Reading an antibody interface with an AGAP004197-PA-like protein

A valine at the start of a helix stands out among its polar and charged neighbours on this target, an AGAP004197-PA-like protein from Protostomia. The binder is an antibody Fv modelled against that patch. All structures and outcomes here come from calculation, and none reflects a measured affinity.

Target sequence: MLHRKADIALIGLAVMGQNLILNMDSKGFVVCAYNRTVDKVTHFLENEAKGTNIIGASSLQDMVNKLKKPRKIMMLVKGKRNVGQHVRAGSIGP

Starting antibody: VH: EVQLVESGGDLVKPGGSLKLSCAASRFTFSDYKMSWVRQTPDKRLEWVATILKSGIYKYYPDSVKGRFTISRDNAKNTLYLQMSSLRSEDTAMYYCARRDDTGLPYWGQGTSVTVSS VL: DVVMTQTPLSLPVSLGDQASISCRSSQSVADSEGTNYLHWYLQKPGQSPKVLMYKASNRFSGVSDRFSGSGSGTDFTLKISRVEAEDLGVYFCSQDLQLPFTFGAGTKLELK

A model of the two together, with the target as the first chain:
């Protein structure tokens, strides 16, 4: 059980989002996962992410609170054949 | 069939602390998410906390965040709610409930908490 | 927060009447796949709440087919085709799509 702050947050738990989060975890990053639909986060944490260091967020504010500074956030917006077309990294103040 | 029995409700003063328990039986407790829901004197329902199967992940509304802690002991089939910094608006019947994809299908009988000077 | 608004708050009926209860949410309670995370609970006098309907239109196990649920997105309706004495109590809708989970204020189904 890890309690350290996350290195990066990913928003969006479709297949690509899950795979990116799991890959980052396998390389030693602490990843915070968020999705508007809470069942997608809780299902992911208890199943695909079981035994990992992945952190779930309950809201966007909770996600920000769980991130190291400078805060890095990746947004994966589901499209037809494109995911991850909205990527943003950097510090989010305050 | 499913059985949930809350206990530990009491009369407490504002600023006080109280720990509620919920004894679970007749199902595999560790396979289920659990929640606390309260019913205020005006009969409205308010979600208070949810804990996932492992006990690691916990969720709260802003009204209780930082004051209440949900926990579980899967070896003892028991759910807990530690309440601190209690306020008069925390006065309610507190229900423990089992959560799944149908919502909250099973609730206990409740335990009464009164916060009064 | 998703605010759940029930109407009416009190519904007086005679036994055998049809009853209809409305629940409106301030935001859609449907996920991206169209699943409505809207549930109905019944609290009979002196009892704790029990789930009646889940995901808008599905009856929970043991619930009479006199109950039906409909609607999507933000507007939902629970109907009782022929009210029986065992149906009396307070009906709550709730959403658990997103945090915080929220409930309507309740509709009290009571005899005239």
């Amino acid at each position: 059980m890890l309690h350290r702050k996350a290195d990066i947050a990913l928003i969006g738990l479709a297949v690509m989002g899950q795979n990116l989060i799991l890959n980052m975890d396998s390389k030693g990053f602490v990843v915070c996962a968020y999705n508007r639909t809470v069942d997608k986060v809780t299902h992911f944490l208890e199943n695909e992410a079981k035994g990992t260091n992945i952190i779930g967020a309950s809201s966007l504010q909770d996600m920000v609170n769980k991130l190291k500074k400078p805060r890095k956030i990746m947004m994966l917006v589901k499209g037809k054949r494109n995911v991850g077309q909205h990527v943003r990294a950097g510090s989010i103040g305050p | 069939e499913v059985q949930l029995v809350e206990s530990g409700g009491d009369l407490v003063k504002p600023g006080g602390s109280l720990k509620l328990s919920c004894a679970a039986s007749r199902f595999t407790f560790s396979d289920y998410k659990m929640s606390w829901v309260r019913q205020t004197p005006d009969k409205r329902l308010e979600w208070v906390a949810t804990i996932l199967k492992s006990g690691i992940y916990k969720y709260y509304p802003d009204s209780v965040k930082g004051r209440f802690t949900i926990s579980r002991d899967n070896a003892k089939n028991t759910l807990y709610l530690q309440m601190s910094s209690l306020r008069s608006e925390d006065t309610a019947m507190y229900y423990c409930a089992r959560r799944d994809d149908t919502g909250l299908p099973y609730w206990g009988q409740g335990t009464s908490v009164t916060v009064s000077s | 927060d998703v605010v759940m608004t029930q109407t009416p708050l009190s519904l007086p009926v005679s036994l055998g009447d049809q009853a209809s209860i409305s629940c409106r949410s301030s935001q859609s309670v449907a996920d991206s796949e169209g699943t409505n995370y809207l549930h109905w609970y019944l609290q009979k006098p002196g009892q704790s709440p029990k789930v009646l309907m889940y995901k808008a239109s599905n009856r929970f196990s043991g619930v009479s087919d006199r109950f039906s649920g409909s609607g999507s997105g933000t507007d939902f309706t629970l109907k009782i085709s022929r009210v029986e004495a065992e149906d009396l109590g307070v009906y709550f809708c709730s959403q658990d799509l997103q945090l915080p989970f929220t409930f309507g204020a309740g509709t009290k189904l009571e005899l005239k």

Numbering runs sequentially along each chain, without an antibody numbering scheme. Antibody residues are marked heavy or light, and all others belong to the target.

The valine is Val38. In the starting model, light Leu99 and light Phe101 of CDR-L3 lie against it, and light Leu97 forms a backbone-to-backbone hydrogen bond with it. Light Gln98 hydrogen-bonds to Arg36 in the preceding loop, while heavy Arg99 of CDR-H3 forms a salt bridge with Asp39. CDR-H2 covers Thr42, Leu45 and Glu46 further along the helix. Each variant is made from and compared with the baseline, the best design so far.

Heavy K33I with light D31L is predicted to be very damaging. Heavy Lys33 in CDR-H1 hydrogen-bonds to Thr42, which an isoleucine side chain cannot do, and light Asp31 in CDR-L1 just grazes Arg36 and Thr37. The variant cannot be placed reliably on the target. Hydrocarbon may suit these polar surroundings poorly, but either substitution could be responsible, and both are dropped.

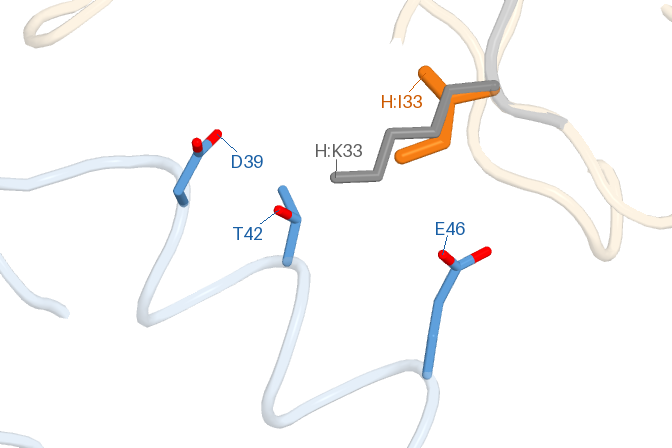
Heavy K33I is laid onto the baseline pose near Asp39, Thr42 and Glu46, with the old side chain gray, the new one orange and target residues blue. In every panel, a dashed line is a polar contact in that particular model; the text goes by what most predictions agree on, which may be fewer bonds.

With heavy Y59K and light D31M, predicted binding is much weaker. The ring of heavy Tyr59 in CDR-H2 rests against Thr42 and Ser58, and lysine offers only a thin, charged chain in its place. No dependable pose emerges. Since light Asp31 is again replaced, the loss cannot be assigned to the tyrosine alone.

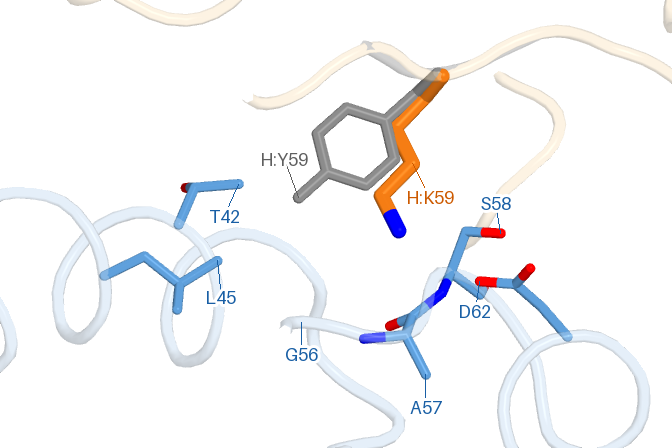
Heavy Y59K is overlaid on the baseline pose near Thr42, Leu45 and Ser58.

Heavy L52E with light Y37N is disfavored by the calculation. Heavy Leu52 in CDR-H2 sits against Thr42 and Glu46, and light Tyr37 in CDR-L1 covers Asp39. The new contacts are uncertain, but glutamate could repel Glu46, and asparagine offers much less packing surface than tyrosine.

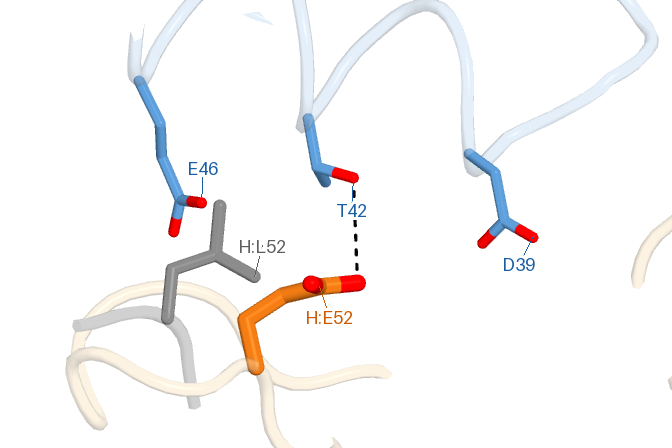
Heavy L52E is shown with Asp39, Thr42 and Glu46.

The pairing of heavy L52R and heavy Y59H is computed to be unfavorable. Both original side chains lean on Thr42, and without them the model finds no convincing placement. Arginine might seem a natural partner for Glu46, but any attraction may be outweighed by the loss of compact, largely nonpolar packing.

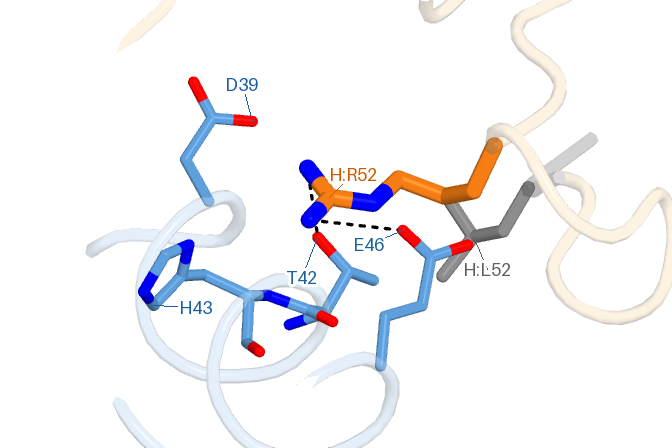
Heavy L52R appears beside Asp39, Thr42, His43 and Glu46.

Light S28T alone is predicted to be harmless, with no clear gain. This CDR-L1 serine only brushes Arg36, whereas the threonine hydrogen-bonds to it through its backbone. An added hydrogen bond need not improve an interface, perhaps because both partners give up bonds to water. The starting design remains the baseline.

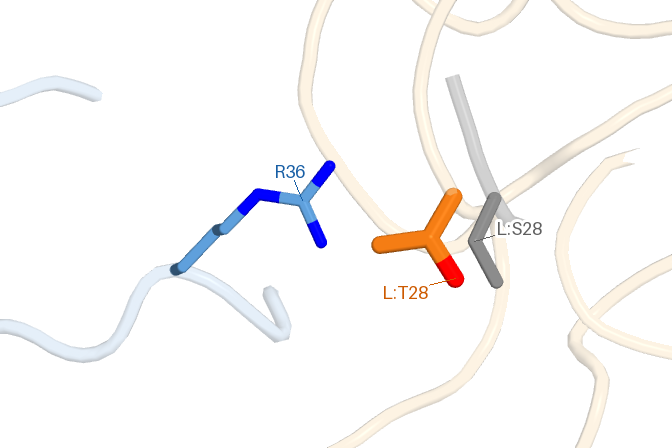
Light S28T is shown next to Arg36.

Light Y37R with light L97I is predicted to be tolerated, leaving the result about level. Arginine replaces tyrosine packing with a salt bridge to Asp39. Light Ile97 keeps the Thr37 contact and the backbone bond to Val38, and also reaches Arg36. However, heavy Asp101 now lies close to Asp39, and repulsion between these acids may offset the gains. The pair is not carried forward.

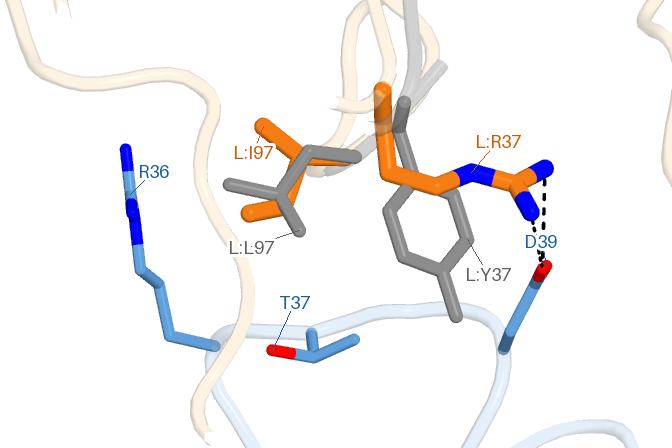
Light L97I and light Y37R are drawn with Arg36, Thr37 and Asp39.

Heavy K33H with light S28T is predicted to be advantageous, and both enter the baseline. Light Thr28 again bonds to Arg36. Heavy His33 gives up the lysine's hydrogen bond to Thr42 and only skims Glu46, but the contacts of CDR-H2 shift. Heavy Ser54 now hydrogen-bonds to Glu46 through backbone and side chain, heavy Lys53 loses its backbone bond to that glutamate, and heavy Tyr57 settles against it. Because light S28T alone changes little, the histidine probably drives the gain, perhaps through this rearrangement, though the two may cooperate.

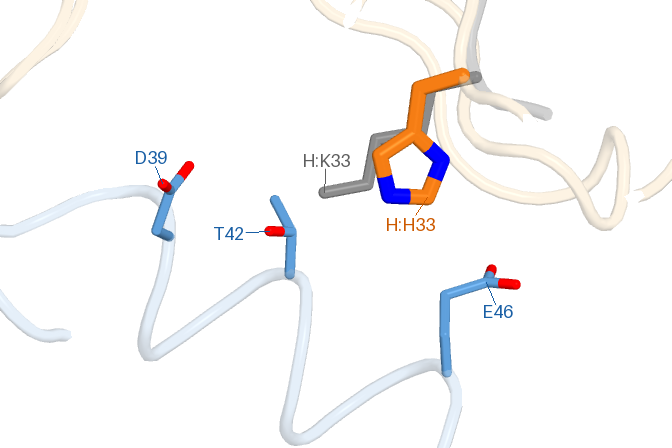
Heavy K33H is shown with Asp39, Thr42 and Glu46.

Heavy K53S with light L97V is strongly disfavored by the calculation. In the baseline, heavy Lys53 lies along Glu46 and light Leu97 along Thr37, while the variant has no trustworthy pose. Both side chains become shorter, and a positive charge disappears from beside an acid. Either change could explain the result.

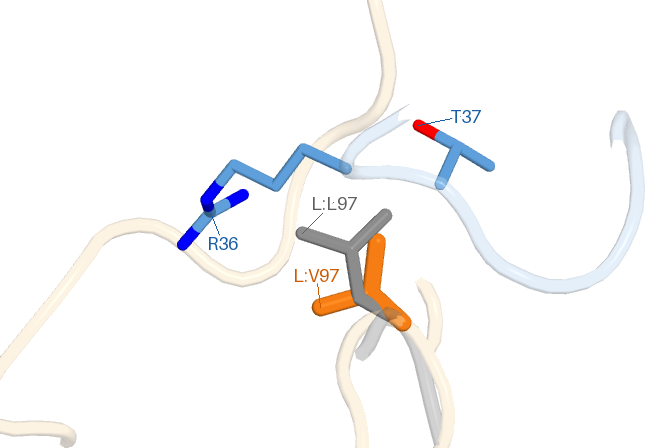
Light L97V is laid onto the baseline pose beside Arg36 and Thr37.

Predicted binding is weaker with light L99S alone. The leucine spans Val38 and Ser58, and with serine the antibody no longer docks convincingly. Here the effect belongs to one substitution, and it suggests that Val38 needs a sizeable nonpolar partner at this position.

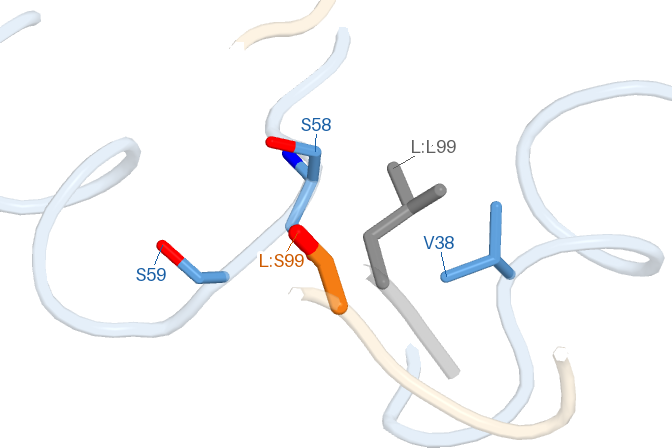
Light L99S appears with Val38, Ser58 and Ser59.

Heavy Y57E with light L97V is predicted to be very harmful. Heavy Tyr57 covers Leu45 and Glu46, so glutamate would put a negative charge beside both a hydrophobic residue and another acid. Valine may also reach Thr37 less well than leucine does. With no reliable structure for the variant, these remain inferences.

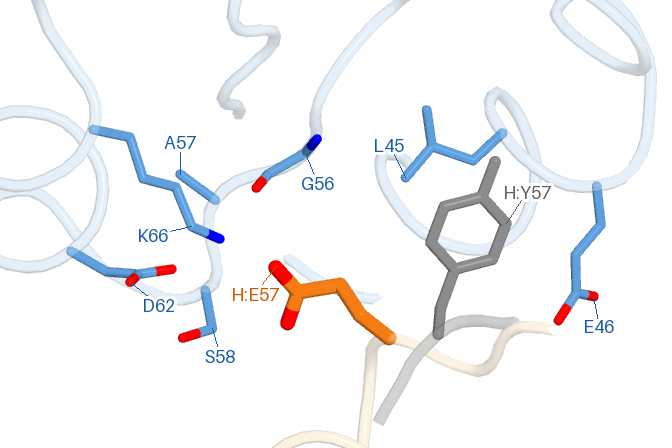
Heavy Y57E is shown among target residues including Leu45, Glu46 and Ser58.

Light A30R with light Y37T is computed to be unfavorable. Light Ala30 has only a glancing contact with Arg36, and light Tyr37 lies over Thr37 and Asp39. Neither replacement keeps a consistent contact with the target. Threonine is probably too short to stand in for the ring, and the new arginine may be repelled by Arg36.

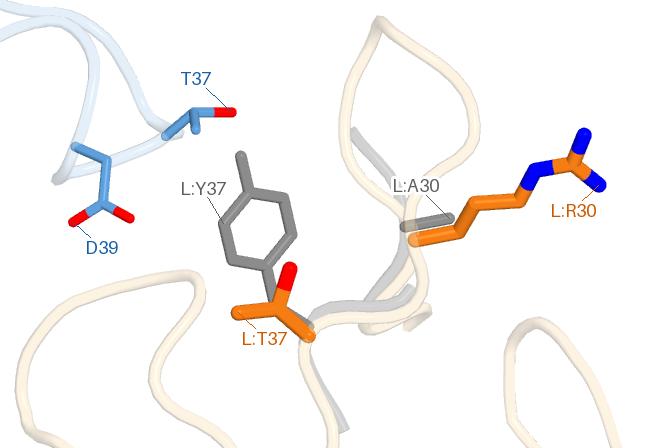
Light Y37T and light A30R are drawn with Thr37 and Asp39.

Combining light L97V and light L99E makes predicted binding far weaker. These leucines normally cover Thr37, Val38 and Ser58, and the variant's placement is unresolved. A carboxylate against Val38 would be costly to bury, in keeping with the serine result. Light L97V has only appeared alongside other substitutions, so its own cost is unknown.

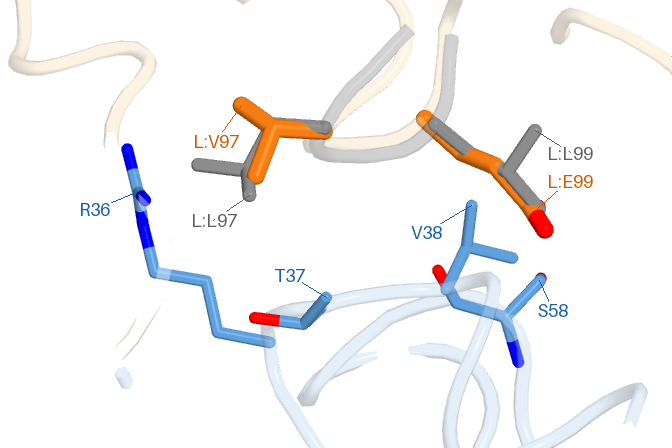
Light L97V and light L99E are overlaid on the baseline pose with Arg36, Thr37, Val38 and Ser58.

Light L97I by itself is favored by the calculation and joins the baseline. Isoleucine preserves the Thr37 packing and the backbone bond to Val38 while adding contact with Arg36. It has the same atoms as leucine, so the benefit probably comes from shape. Its earlier neutral showing may mean that light Y37R cancels the gain, although the baseline also differs between the two variants.

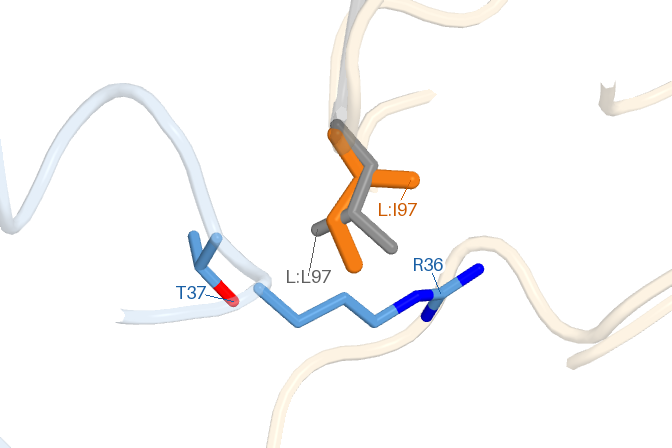
Light L97I is shown against Arg36 and Thr37.

Light E33I with light Y37N is predicted to be severely damaging. In the current baseline, light Glu33 of CDR-L1 forms a salt bridge with Lys40. Isoleucine makes no lasting contact there, and light Asn37 scarcely reaches Asp39, where tyrosine covers both that residue and Thr37. The combined loss of charge pairing and packing plausibly accounts for the drop.

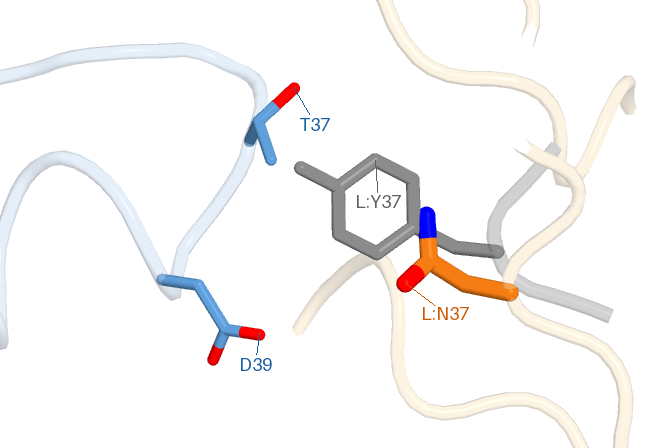
Light Y37N appears beside Thr37 and Asp39.

The calculation disfavors heavy I56V with light D31N. Heavy Ile56 in CDR-H2 has only a marginal contact with Met1, which valine loses. Light Asp31, however, forms a salt bridge with Lys40 in this baseline. The neutral asparagine merely grazes Thr37, and the bridge from light Glu33 to Lys40 disappears too. Lost charge pairing is the likelier cause, although the variant does not isolate it.

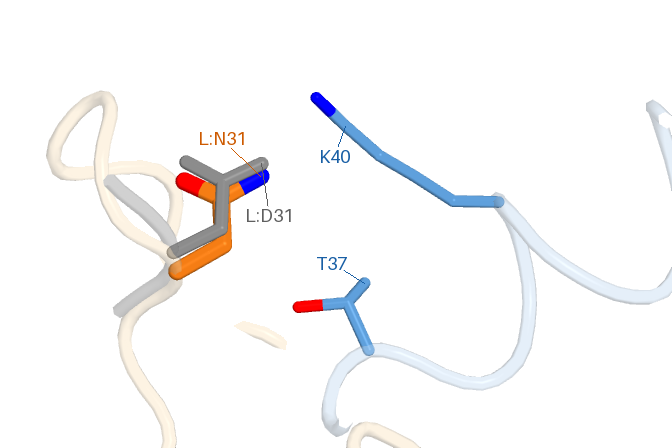
Light D31N is shown with Thr37 and Lys40.

Light E33D with light L99F is predicted to be helpful, and both are carried forward. The shorter light Asp33 loses the bridge to Lys40 and has no stable target contact, while light Asp31 keeps its own bridge and gains a hydrogen bond to Thr37. Light Phe99 meets Val38 and Ser58 as leucine does. Its broader ring may cover them better, but the benefit cannot be credited to either substitution alone.

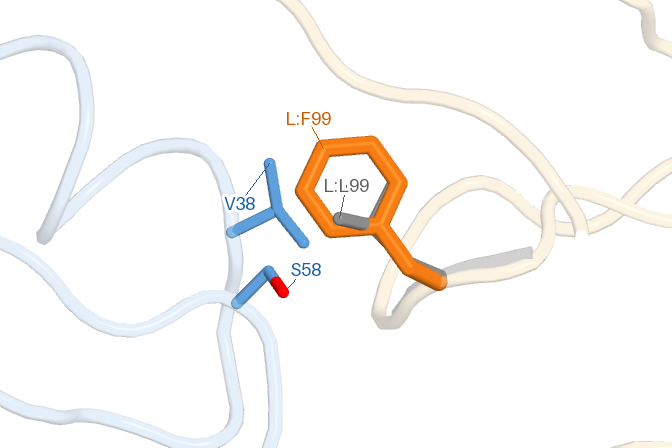
Light L99F is drawn against Val38 and Ser58.

Heavy L52W with heavy Y59F is computed to be highly unfavorable and is discarded. Tryptophan keeps the leucine's contacts with Thr42 and Glu46, extends to Val41 and Leu45, and hydrogen-bonds to Thr42. Heavy Phe59 retains the tyrosine's contact with Ser58. Elsewhere, heavy His33 meets Thr42 and light Asp33 pairs with Lys40, while heavy Tyr57 loses touch with Glu46. These contacts do not explain so large a decline, a reminder that a busier interface need not be a better one.

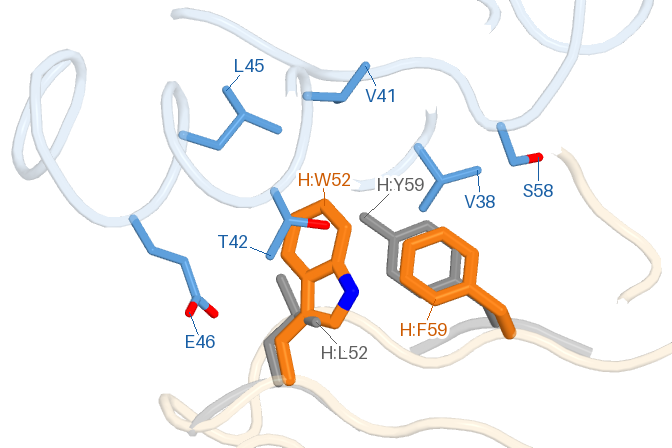
Heavy L52W and heavy Y59F are shown with Val38, Val41, Thr42, Leu45, Glu46 and Ser58.

The best design overall carries heavy K33H together with light S28T, E33D, L97I and L99F. Its predicted binding is much stronger than that of the starting antibody, although confidence in the modelled interface is only moderate.

Final antibody: VH: EVQLVESGGDLVKPGGSLKLSCAASRFTFSDYHMSWVRQTPDKRLEWVATILKSGIYKYYPDSVKGRFTISRDNAKNTLYLQMSSLRSEDTAMYYCARRDDTGLPYWGQGTSVTVSS VL: DVVMTQTPLSLPVSLGDQASISCRSSQTVADSDGTNYLHWYLQKPGQSPKVLMYKASNRFSGVSDRFSGSGSGTDFTLKISRVEAEDLGVYFCSQDIQFPFTFGAGTKLELK

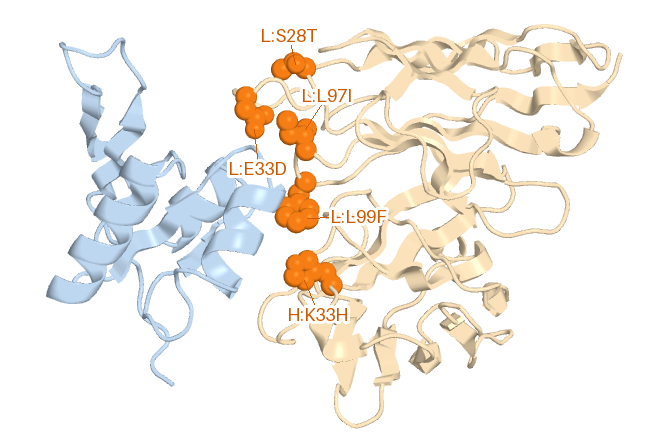
The final complex shows the target in pale blue and the antibody in pale orange, with side chains that differ from the start as orange spheres.

The predictions favor a binder that surrounds Val38 with nonpolar side chains and meets the nearby charges with their opposites. In CDR-L3, that means large hydrophobic residues such as light Phe99 and light Phe101, with light Ile97 fitted against Arg36 and Thr37 and bonded to the Val38 backbone. Heavy Arg99 pairs with Asp39 and light Gln98 bonds to Arg36, though neither is tested by substitution. An acid at light 31 suits Lys40, and a long side chain at light 37, preferably tyrosine, reaches Asp39.

Along the rest of the helix, the predictions favor histidine at heavy 33 and an unchanged CDR-H2, with heavy Leu52, Lys53 and Tyr57 packed around Glu46, heavy Ser54 hydrogen-bonded to it, and heavy Tyr59 against Ser58. They argue against small polar or acidic residues at light 99, short ones at light 37, loss of the charge at light 31, and charged or much bulkier replacements for the leucine and tyrosines at this face of CDR-H2. Most of these cautions rest on paired substitutions, so the most direct is to keep a substantial hydrophobic side chain against Val38.